# Designing a nanobody against ribosomal protein eL18

The target is eL18, a protein of the large ribosomal subunit of Archaea. Its binding site brings together a strand near the C terminus, neighbouring loops and helical side chains.

Target sequence: MVKRTGPTNVHLRKLIRFLERASNENEARIWRYVAELLSKPTRQKIEVNLGKIDRYTKEGDIIVVPGKVLGVGKLTKRVTIAAWKFSENASLKARRSGANVITIEELVKSNPTGSNIKIII

Starting nanobody: QVQLQESGGGLVAAGGSLRLSCAASGNISRIYYMGWYRQAPGKERELVASINSKGTANYADSVKGRFTISRDNAKNTVYLAMASLKPEDTAVYYCAANVRDYLIINERGRIEWDYWGQGTQVTVSS

Predicted complex (target, then binder):
Amino acid sequence: MVKRTGPTNVHLRKLIRFLERASNENEARIWRYVAELLSKPTRQKIEVNLGKIDRYTKEGDIIVVPGKVLGVGKLTKRVTIAAWKFSENASLKARRSGANVITIEELVKSNPTGSNIKIII
Amino acid sequence: QVQLQESGGGLVAAGGSLRLSCAASGNISRIYYMGWYRQAPGKERELVASINSKGTANYADSVKGRFTISRDNAKNTVYLAMASLKPEDTAVYYCAANVRDYLIINERGRIEWDYWGQGTQVTVSS
Repeated sequence: MVKRTGPTNVHLRKLIRFLERASNENEARIWRYVAELLSKPTRQKIEVNLGKIDRYTKEGDIIVVPGKVLGVGKLTKRVTIAAWKFSENASLKARRSGANVITIEELVKSNPTGSNIKIII
Repeated sequence: QVQLQESGGGLVAAGGSLRLSCAASGNISRIYYMGWYRQAPGKERELVASINSKGTANYADSVKGRFTISRDNAKNTVYLAMASLKPEDTAVYYCAANVRDYLIINERGRIEWDYWGQGTQVTVSS
């Protein structure tokens, strides 16, 4: 636990701690940065619509949303999307488009150095 | 601290070609992403092309097929080969670089860049 006033959700705190360790072990600053963004207070939490993801990606891109993915817009590219949470509509629409919908932990395990990832805020 | 220096700008007739270069110098451990932007008078700076350390490129629709971005990692230099130039390509061209091995797309939908060059003028006459 980094701070007393950090997130109260036990699963989110575990993810943050995992990311901090992964950053140190792999010398990958991206994971510490993602952990910092996930630690923000609720009113500053990141939410990103599929339309924004589609606009800033191309086929085969690997992206991280350090927050929640929402279902507004269309996703026309087959990308890998890792996020803390997905709305039900976002998850369904992304999978229907052929996107690979995964957790941030799964992404770290498959790409520990975090190279060539886009962080979308 | 990293400094970026653009070169290769100038005046060229429509249909002509130019090759821009941007060399990075200073305290450089590694540059992961490099890119070219342009700004025409009275307009906002816009992305032209970007390239990662493995050579994967991305282009704005307006230049696709006419411009080619490339890089020489040994020289920490990025190039923009511009062909079939049009008067609409007239702008100040800026080089940008990131020392992070990931891209950040901020809340406004823009790529965050660590360093910028001072720009080089490209003028395309009819």

Both chains are numbered sequentially, without an antibody numbering scheme. At the outset, the nanobody's third complementarity-determining region (CDR3) lies along target residues Asn116 to Ile121. All structures and binding effects described here come from computation, not from experiment.

Each candidate mutates the best design so far and is compared with it. Mutations always refer to the nanobody and are carried forward only where stated.

## 1. p.Tyr102Arg

With p.Tyr102Arg in CDR3, predicted binding is weaker. The original tyrosine rests against target Ile30, Ile117 and Ile119, whereas the arginine variant has no reliable pose. A flexible, charged side chain is probably a poor substitute for an aromatic ring on this hydrophobic patch.

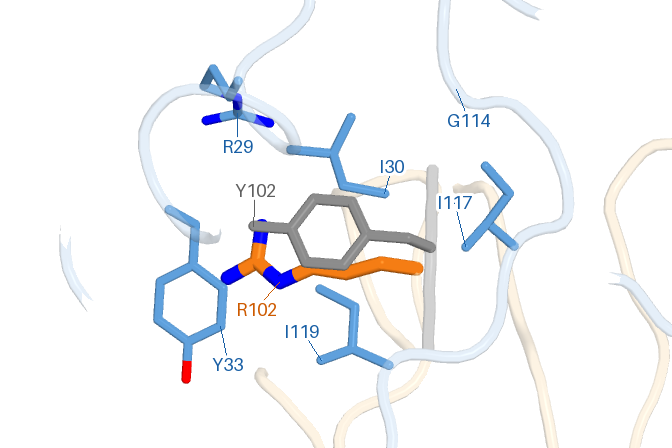
Close-up of p.Tyr102Arg superposed on the earlier pose, with the old side chain gray, the new one orange and target residues, including Ile30, Ile117 and Ile119, blue. In every panel, a dashed line is a polar contact in that particular model; the text goes by what most predictions agree on, which may be fewer bonds.

## 2. p.Ile105Glu

The CDR3 mutation p.Ile105Glu is predicted to be deleterious. Ile105 packs against target Tyr56 and Ile120, while its backbone hydrogen-bonds with the backbone of target Ile119 and Ile121. Glutamate leaves the binding geometry uncertain, plausibly because it puts a carboxylate where nonpolar surfaces meet.

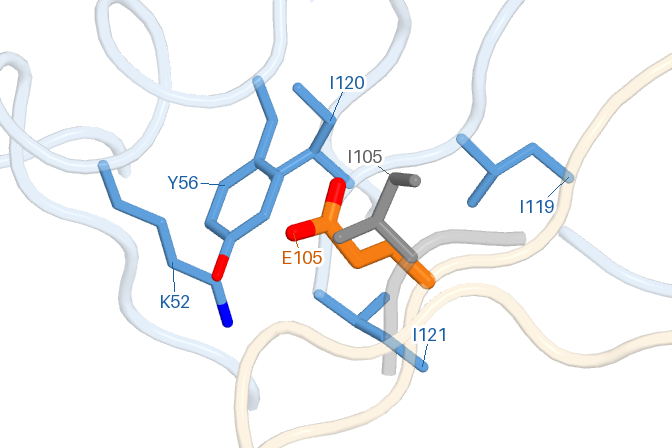
The p.Ile105Glu site with target Tyr56 and Ile120.

## 3. p.Ile104Leu

Next door, p.Ile104Leu gives a predicted loss. Isoleucine contacts target Tyr33, but its isomer cannot be placed with confidence. Both are hydrophobic, so shape may matter: isoleucine branches at the β-carbon, which favors an extended backbone, and leucine branches one carbon farther out.

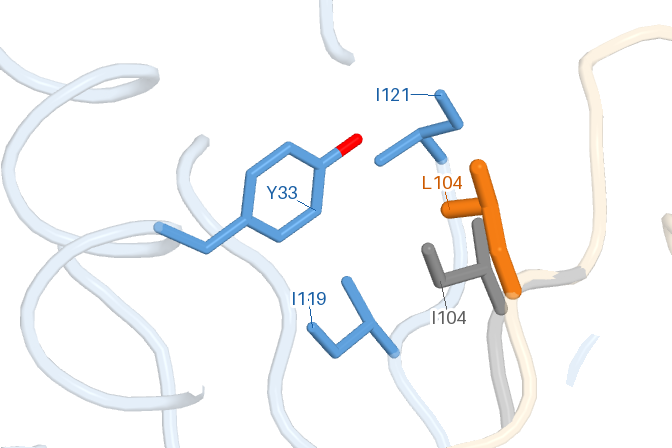
The p.Ile104Leu site with target Tyr33, Ile119 and Ile121.

## 4. p.Tyr102Ile

The p.Tyr102Ile candidate is expected to be a weaker binder, and no dependable pose emerges. Isoleucine matches the three target isoleucines in chemistry but lacks tyrosine's reach and flat face. Hydrophobicity alone appears insufficient here.

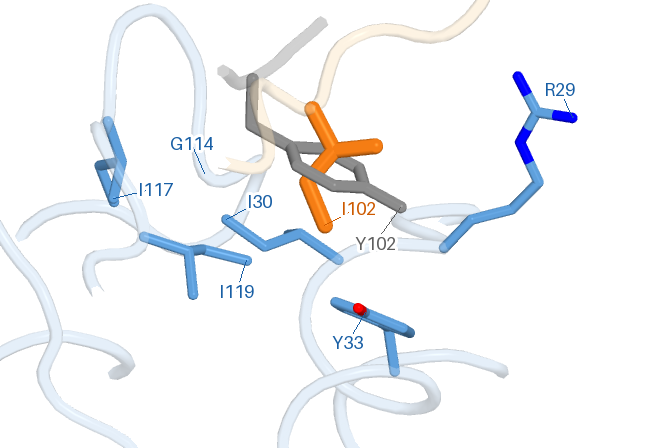
Overlay of p.Tyr102Ile on the earlier pose, near target Ile30, Ile117 and Ile119.

## 5. p.Tyr102Ser

Introducing p.Tyr102Ser is predicted to destabilize the complex. Serine retains a hydroxyl but loses the ring that covers the target's isoleucines, and the pose is again unresolved. The three substitutions together suggest that the ring is what this patch needs.

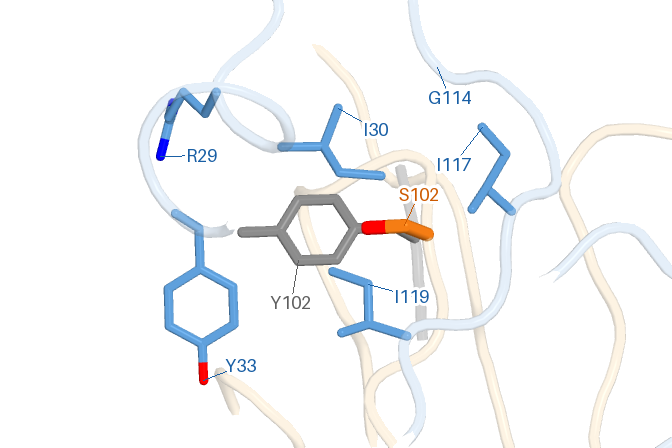
The p.Tyr102Ser site with target Ile30, Ile117 and Ile119.

## 6. p.Tyr33Phe

In CDR1, p.Tyr33Phe weakens predicted binding. The nanobody's Tyr33 only grazes target Asn116, yet without its hydroxyl the interface cannot be modelled reliably. So faint a contact does not explain the loss, although the hydroxyl may offer a polar partner to the asparagine.

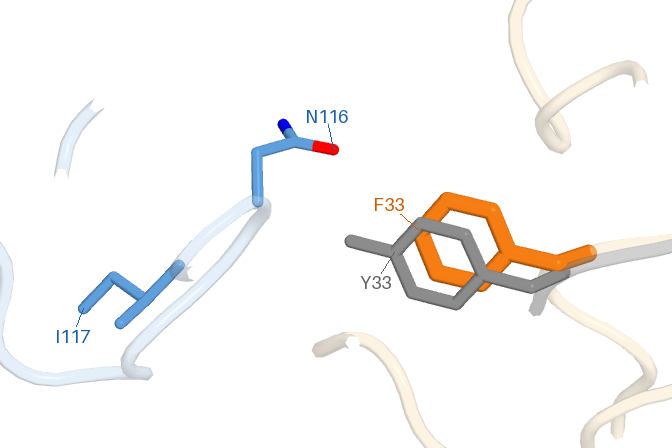
The p.Tyr33Phe site with target Asn116 and Ile117.

## 7. p.Val99Asn

The CDR3 mutation p.Val99Asn yields a predicted gain. Valine makes only marginal contact with target Arg29, whereas asparagine forms a hydrogen bond to it through the nanobody backbone. The benefit may therefore come from a change in local conformation, as well as from a polar group beside the arginine. This candidate becomes the best design so far.

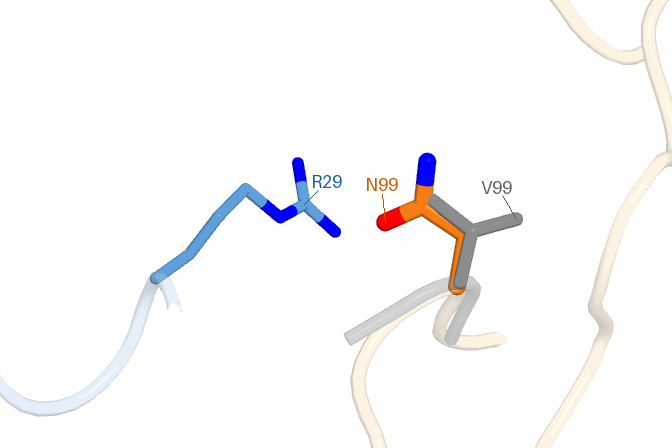
The p.Val99Asn site with target Arg29.

## 8. p.Leu103Phe

Predicted binding is much weaker with p.Leu103Phe. This CDR3 leucine lies against target Lys118 and makes backbone-to-backbone hydrogen bonds with target Ile117 and Ile119, as in a β-sheet. The phenylalanine variant has no trustworthy pose. Its larger, rigid ring may crowd the lysine and disturb the pairing.

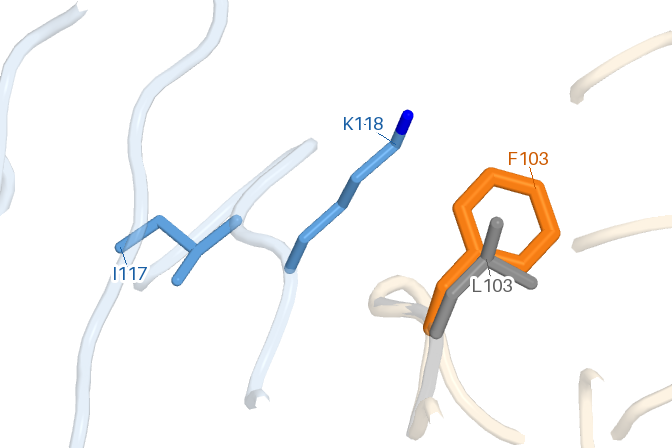
The p.Leu103Phe site with target Ile117 and Lys118.

## 9. p.Ile104Gly

The p.Ile104Gly mutation causes a large predicted loss. In the best design so far, Ile104 touches both Tyr33 and Ile121 of the target. Glycine, whose placement is uncertain, has no side chain to pack and probably loosens a segment that needs to stay extended.

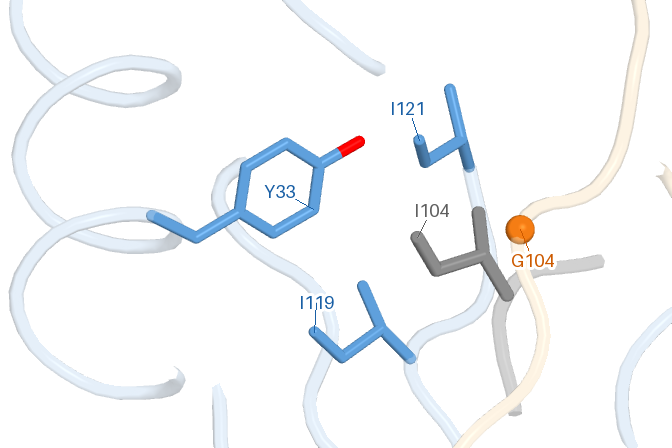
Overlay of p.Ile104Gly on the earlier pose, near target Tyr33 and Ile121.

## 10. p.Ile105Asn

Substituting p.Ile105Asn is predicted to be strongly deleterious, with no well-defined complex. Asparagine is close to isoleucine in size, but its amide is presumably ill suited to target Tyr56 and Ile120. An uncharged polar residue thus fails to replace isoleucine, as glutamate does.

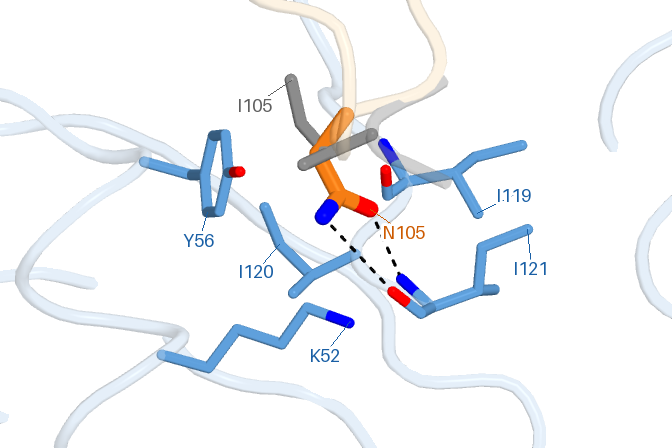
The p.Ile105Asn site with target Tyr56 and Ile120.

## 11. p.Ile105Ala

With p.Ile105Ala, the nanobody is expected to be a far weaker binder. Alanine is nonpolar, but one methyl group is unlikely to span target Tyr56 and Ile120. Although its backbone could in principle make the same hydrogen bonds, no convincing pose results.

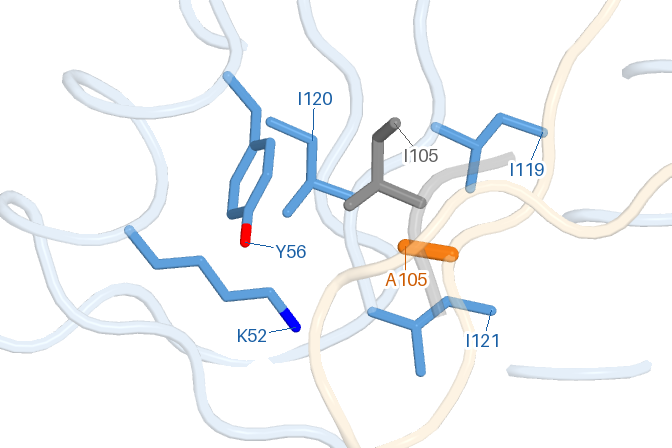
Overlay of p.Ile105Ala on the earlier pose, near target Tyr56 and Ile120.

## 12. p.Ile105Val

The p.Ile105Val mutation is predicted to destabilize the complex greatly. Valine preserves both hydrophobicity and β-branching and is just one carbon smaller, yet its pose is unreliable. This suggests that the contact with target Tyr56 and Ile120 depends on isoleucine's full length.

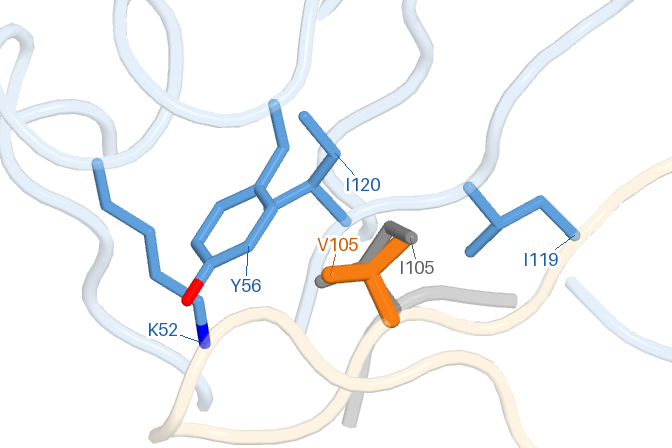
Overlay of p.Ile105Val on the earlier pose, near target Tyr56 and Ile120.

## 13. p.Tyr102Ala and p.Ile104Pro

Combining p.Tyr102Ala with p.Ile104Pro makes predicted binding far weaker and the geometry doubtful. Alanine removes the ring that now meets target Ile30 and Ile119. Proline replaces the side chain touching target Tyr33 and Ile121, and it tends to distort strands. Either change could be responsible.

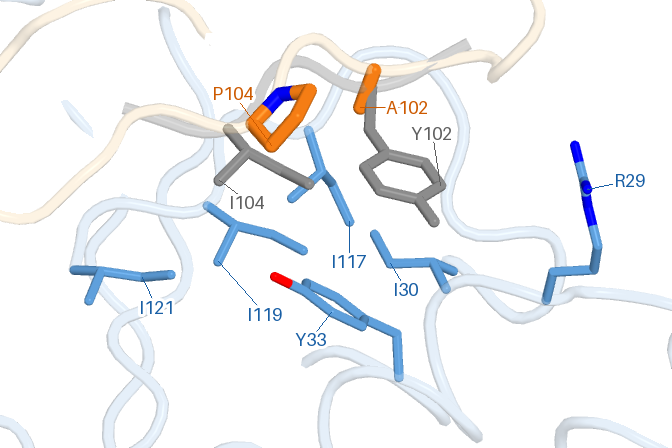
Overlay of p.Tyr102Ala and p.Ile104Pro on the earlier pose, near target Ile30, Tyr33, Ile119 and Ile121.

## 14. p.Asn99Gln and p.Ile105Arg

Together, p.Asn99Gln and p.Ile105Arg give a predicted loss. Glutamine lengthens the residue that bonds to target Arg29, while arginine brings charge to the contact with target Tyr56 and Ile120. The variant lacks a credible pose. Earlier results make position 105 a likely cause, but the two effects cannot be separated.

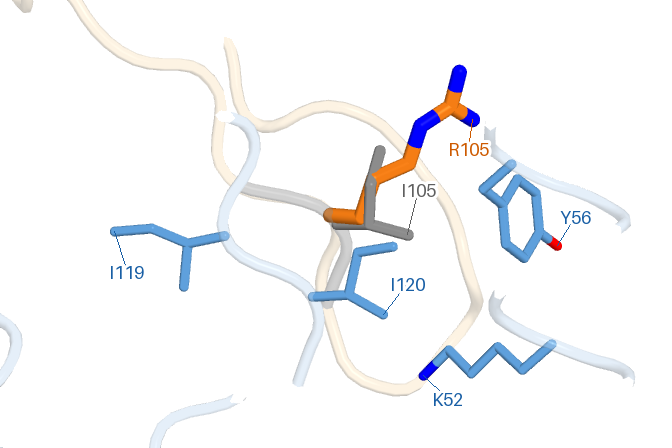
The p.Ile105Arg site with target Lys52, Tyr56 and Ile120.

## 15. p.Thr56Ser and p.Asp101Asn

The pair p.Thr56Ser and p.Asp101Asn is predicted to be beneficial. In CDR2, Thr56 has no consistent target contact, and serine just brushes target Lys58. In CDR3, Asn101 keeps aspartate's hydrogen bond to target Ser115 and its backbone pairing with target Asn116. It also packs against Ser115 and gains a hydrogen bond to the backbone of target Thr113.

An amide can donate a hydrogen bond to a backbone carbonyl, which a carboxylate cannot. That may explain the gain, but neither mutation is tested alone. Both are carried forward.

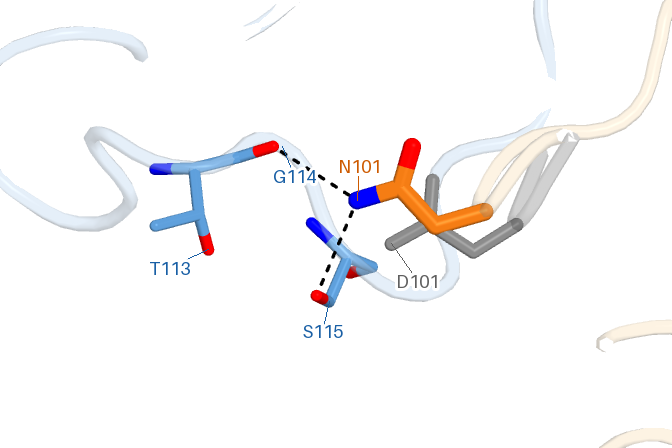
The p.Asp101Asn site with target Thr113, Gly114 and Ser115.

## 16. p.Asn58Glu

In CDR2, p.Asn58Glu is predicted to stabilize the complex. Asparagine scarcely reaches target Lys58, whereas glutamate packs against it and forms salt bridges with both Lys58 and Lys118 of the target. Nanobody Asn52 also gains a hydrogen bond to target Asn116. These attractions apparently outweigh repulsion from nearby target Asp61, and the mutation is retained.

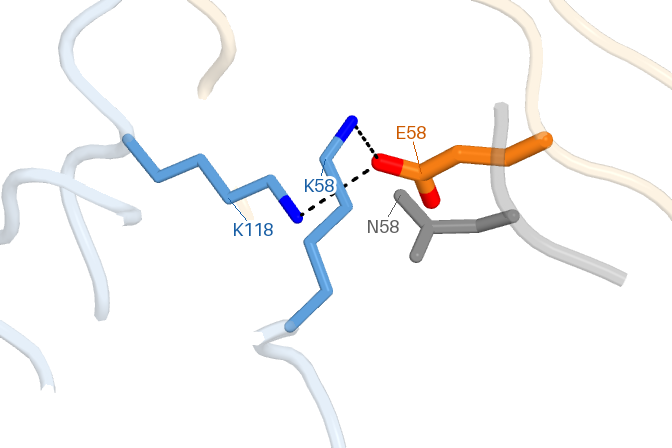
The p.Asn58Glu site with target Lys58 and Lys118.

## 17. p.Lys54Gly

Predicted binding is stronger with p.Lys54Gly, also in CDR2. Lysine lightly touches target Asn116 and glycine makes no persistent contact, so the contacts do not account for the gain. Glycine may ease the loop's turn, or losing a positive charge may help near a lysine-bearing surface. This mutation is kept.

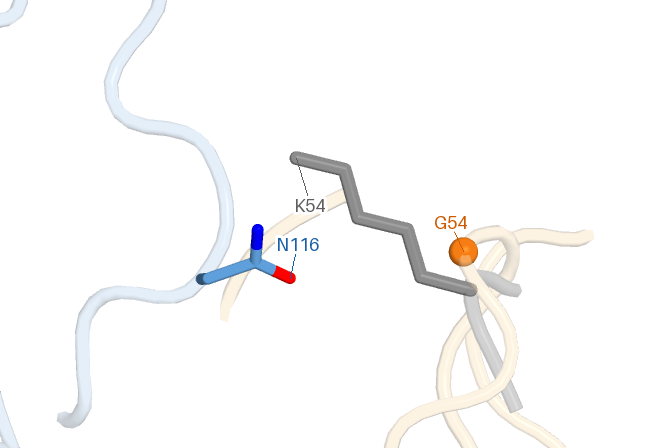
The p.Lys54Gly site with target Asn116.

## The resulting design

The best design overall carries p.Lys54Gly, p.Thr56Ser, p.Asn58Glu, p.Val99Asn and p.Asp101Asn. It has a confidently modelled interface and is expected to be a much stronger binder than the starting nanobody.

Final sequence: QVQLQESGGGLVAAGGSLRLSCAASGNISRIYYMGWYRQAPGKERELVASINSGGSAEYADSVKGRFTISRDNAKNTVYLAMASLKPEDTAVYYCAANNRNYLIINERGRIEWDYWGQGTQVTVSS

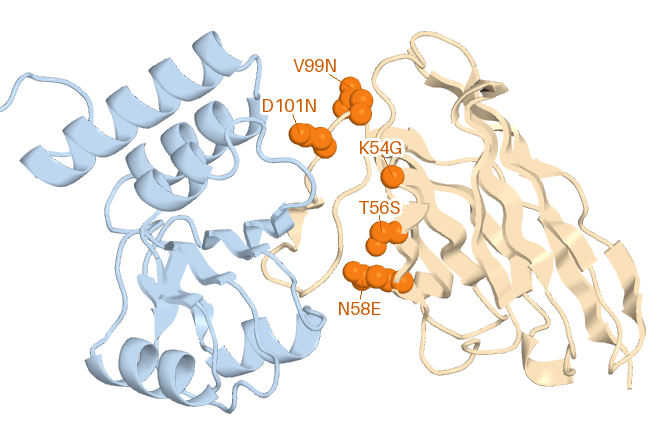
The whole final complex, with the target pale blue, the nanobody pale orange and side chains that differ from the start as orange spheres.

## What eL18 wants from a binder

The predictions favor an extended CDR3 whose backbone pairs with target Asn116, Ile117, Ile119 and Ile121, supported by closely fitted side chains. Nanobody position 102 prefers tyrosine over the target's isoleucine patch, and position 103 prefers leucine against target Lys118. Positions 104 and 105 prefer isoleucine, the first against target Tyr33 and the second against target Tyr56 and Ile120.

Around this core, the predictions favor polar partners. In the final model, nanobody Asn99 hydrogen-bonds to target Arg29, Asn101 to target Thr113 and Ser115, and both Tyr33 and Asn52 to target Asn116. The backbones of nanobody Asn106 and Glu107 bond to target Lys52. Nanobody Glu58 keeps its salt bridge to target Lys118 and packs against target Lys58, while glycine is preferred to lysine at position 54.

The changes to avoid are those that shrink, charge or reshape nanobody residues 102 to 105, even conservatively, or that remove the hydroxyl of its Tyr33. The predicted gains come from leaving that core intact and adjusting the residues around it.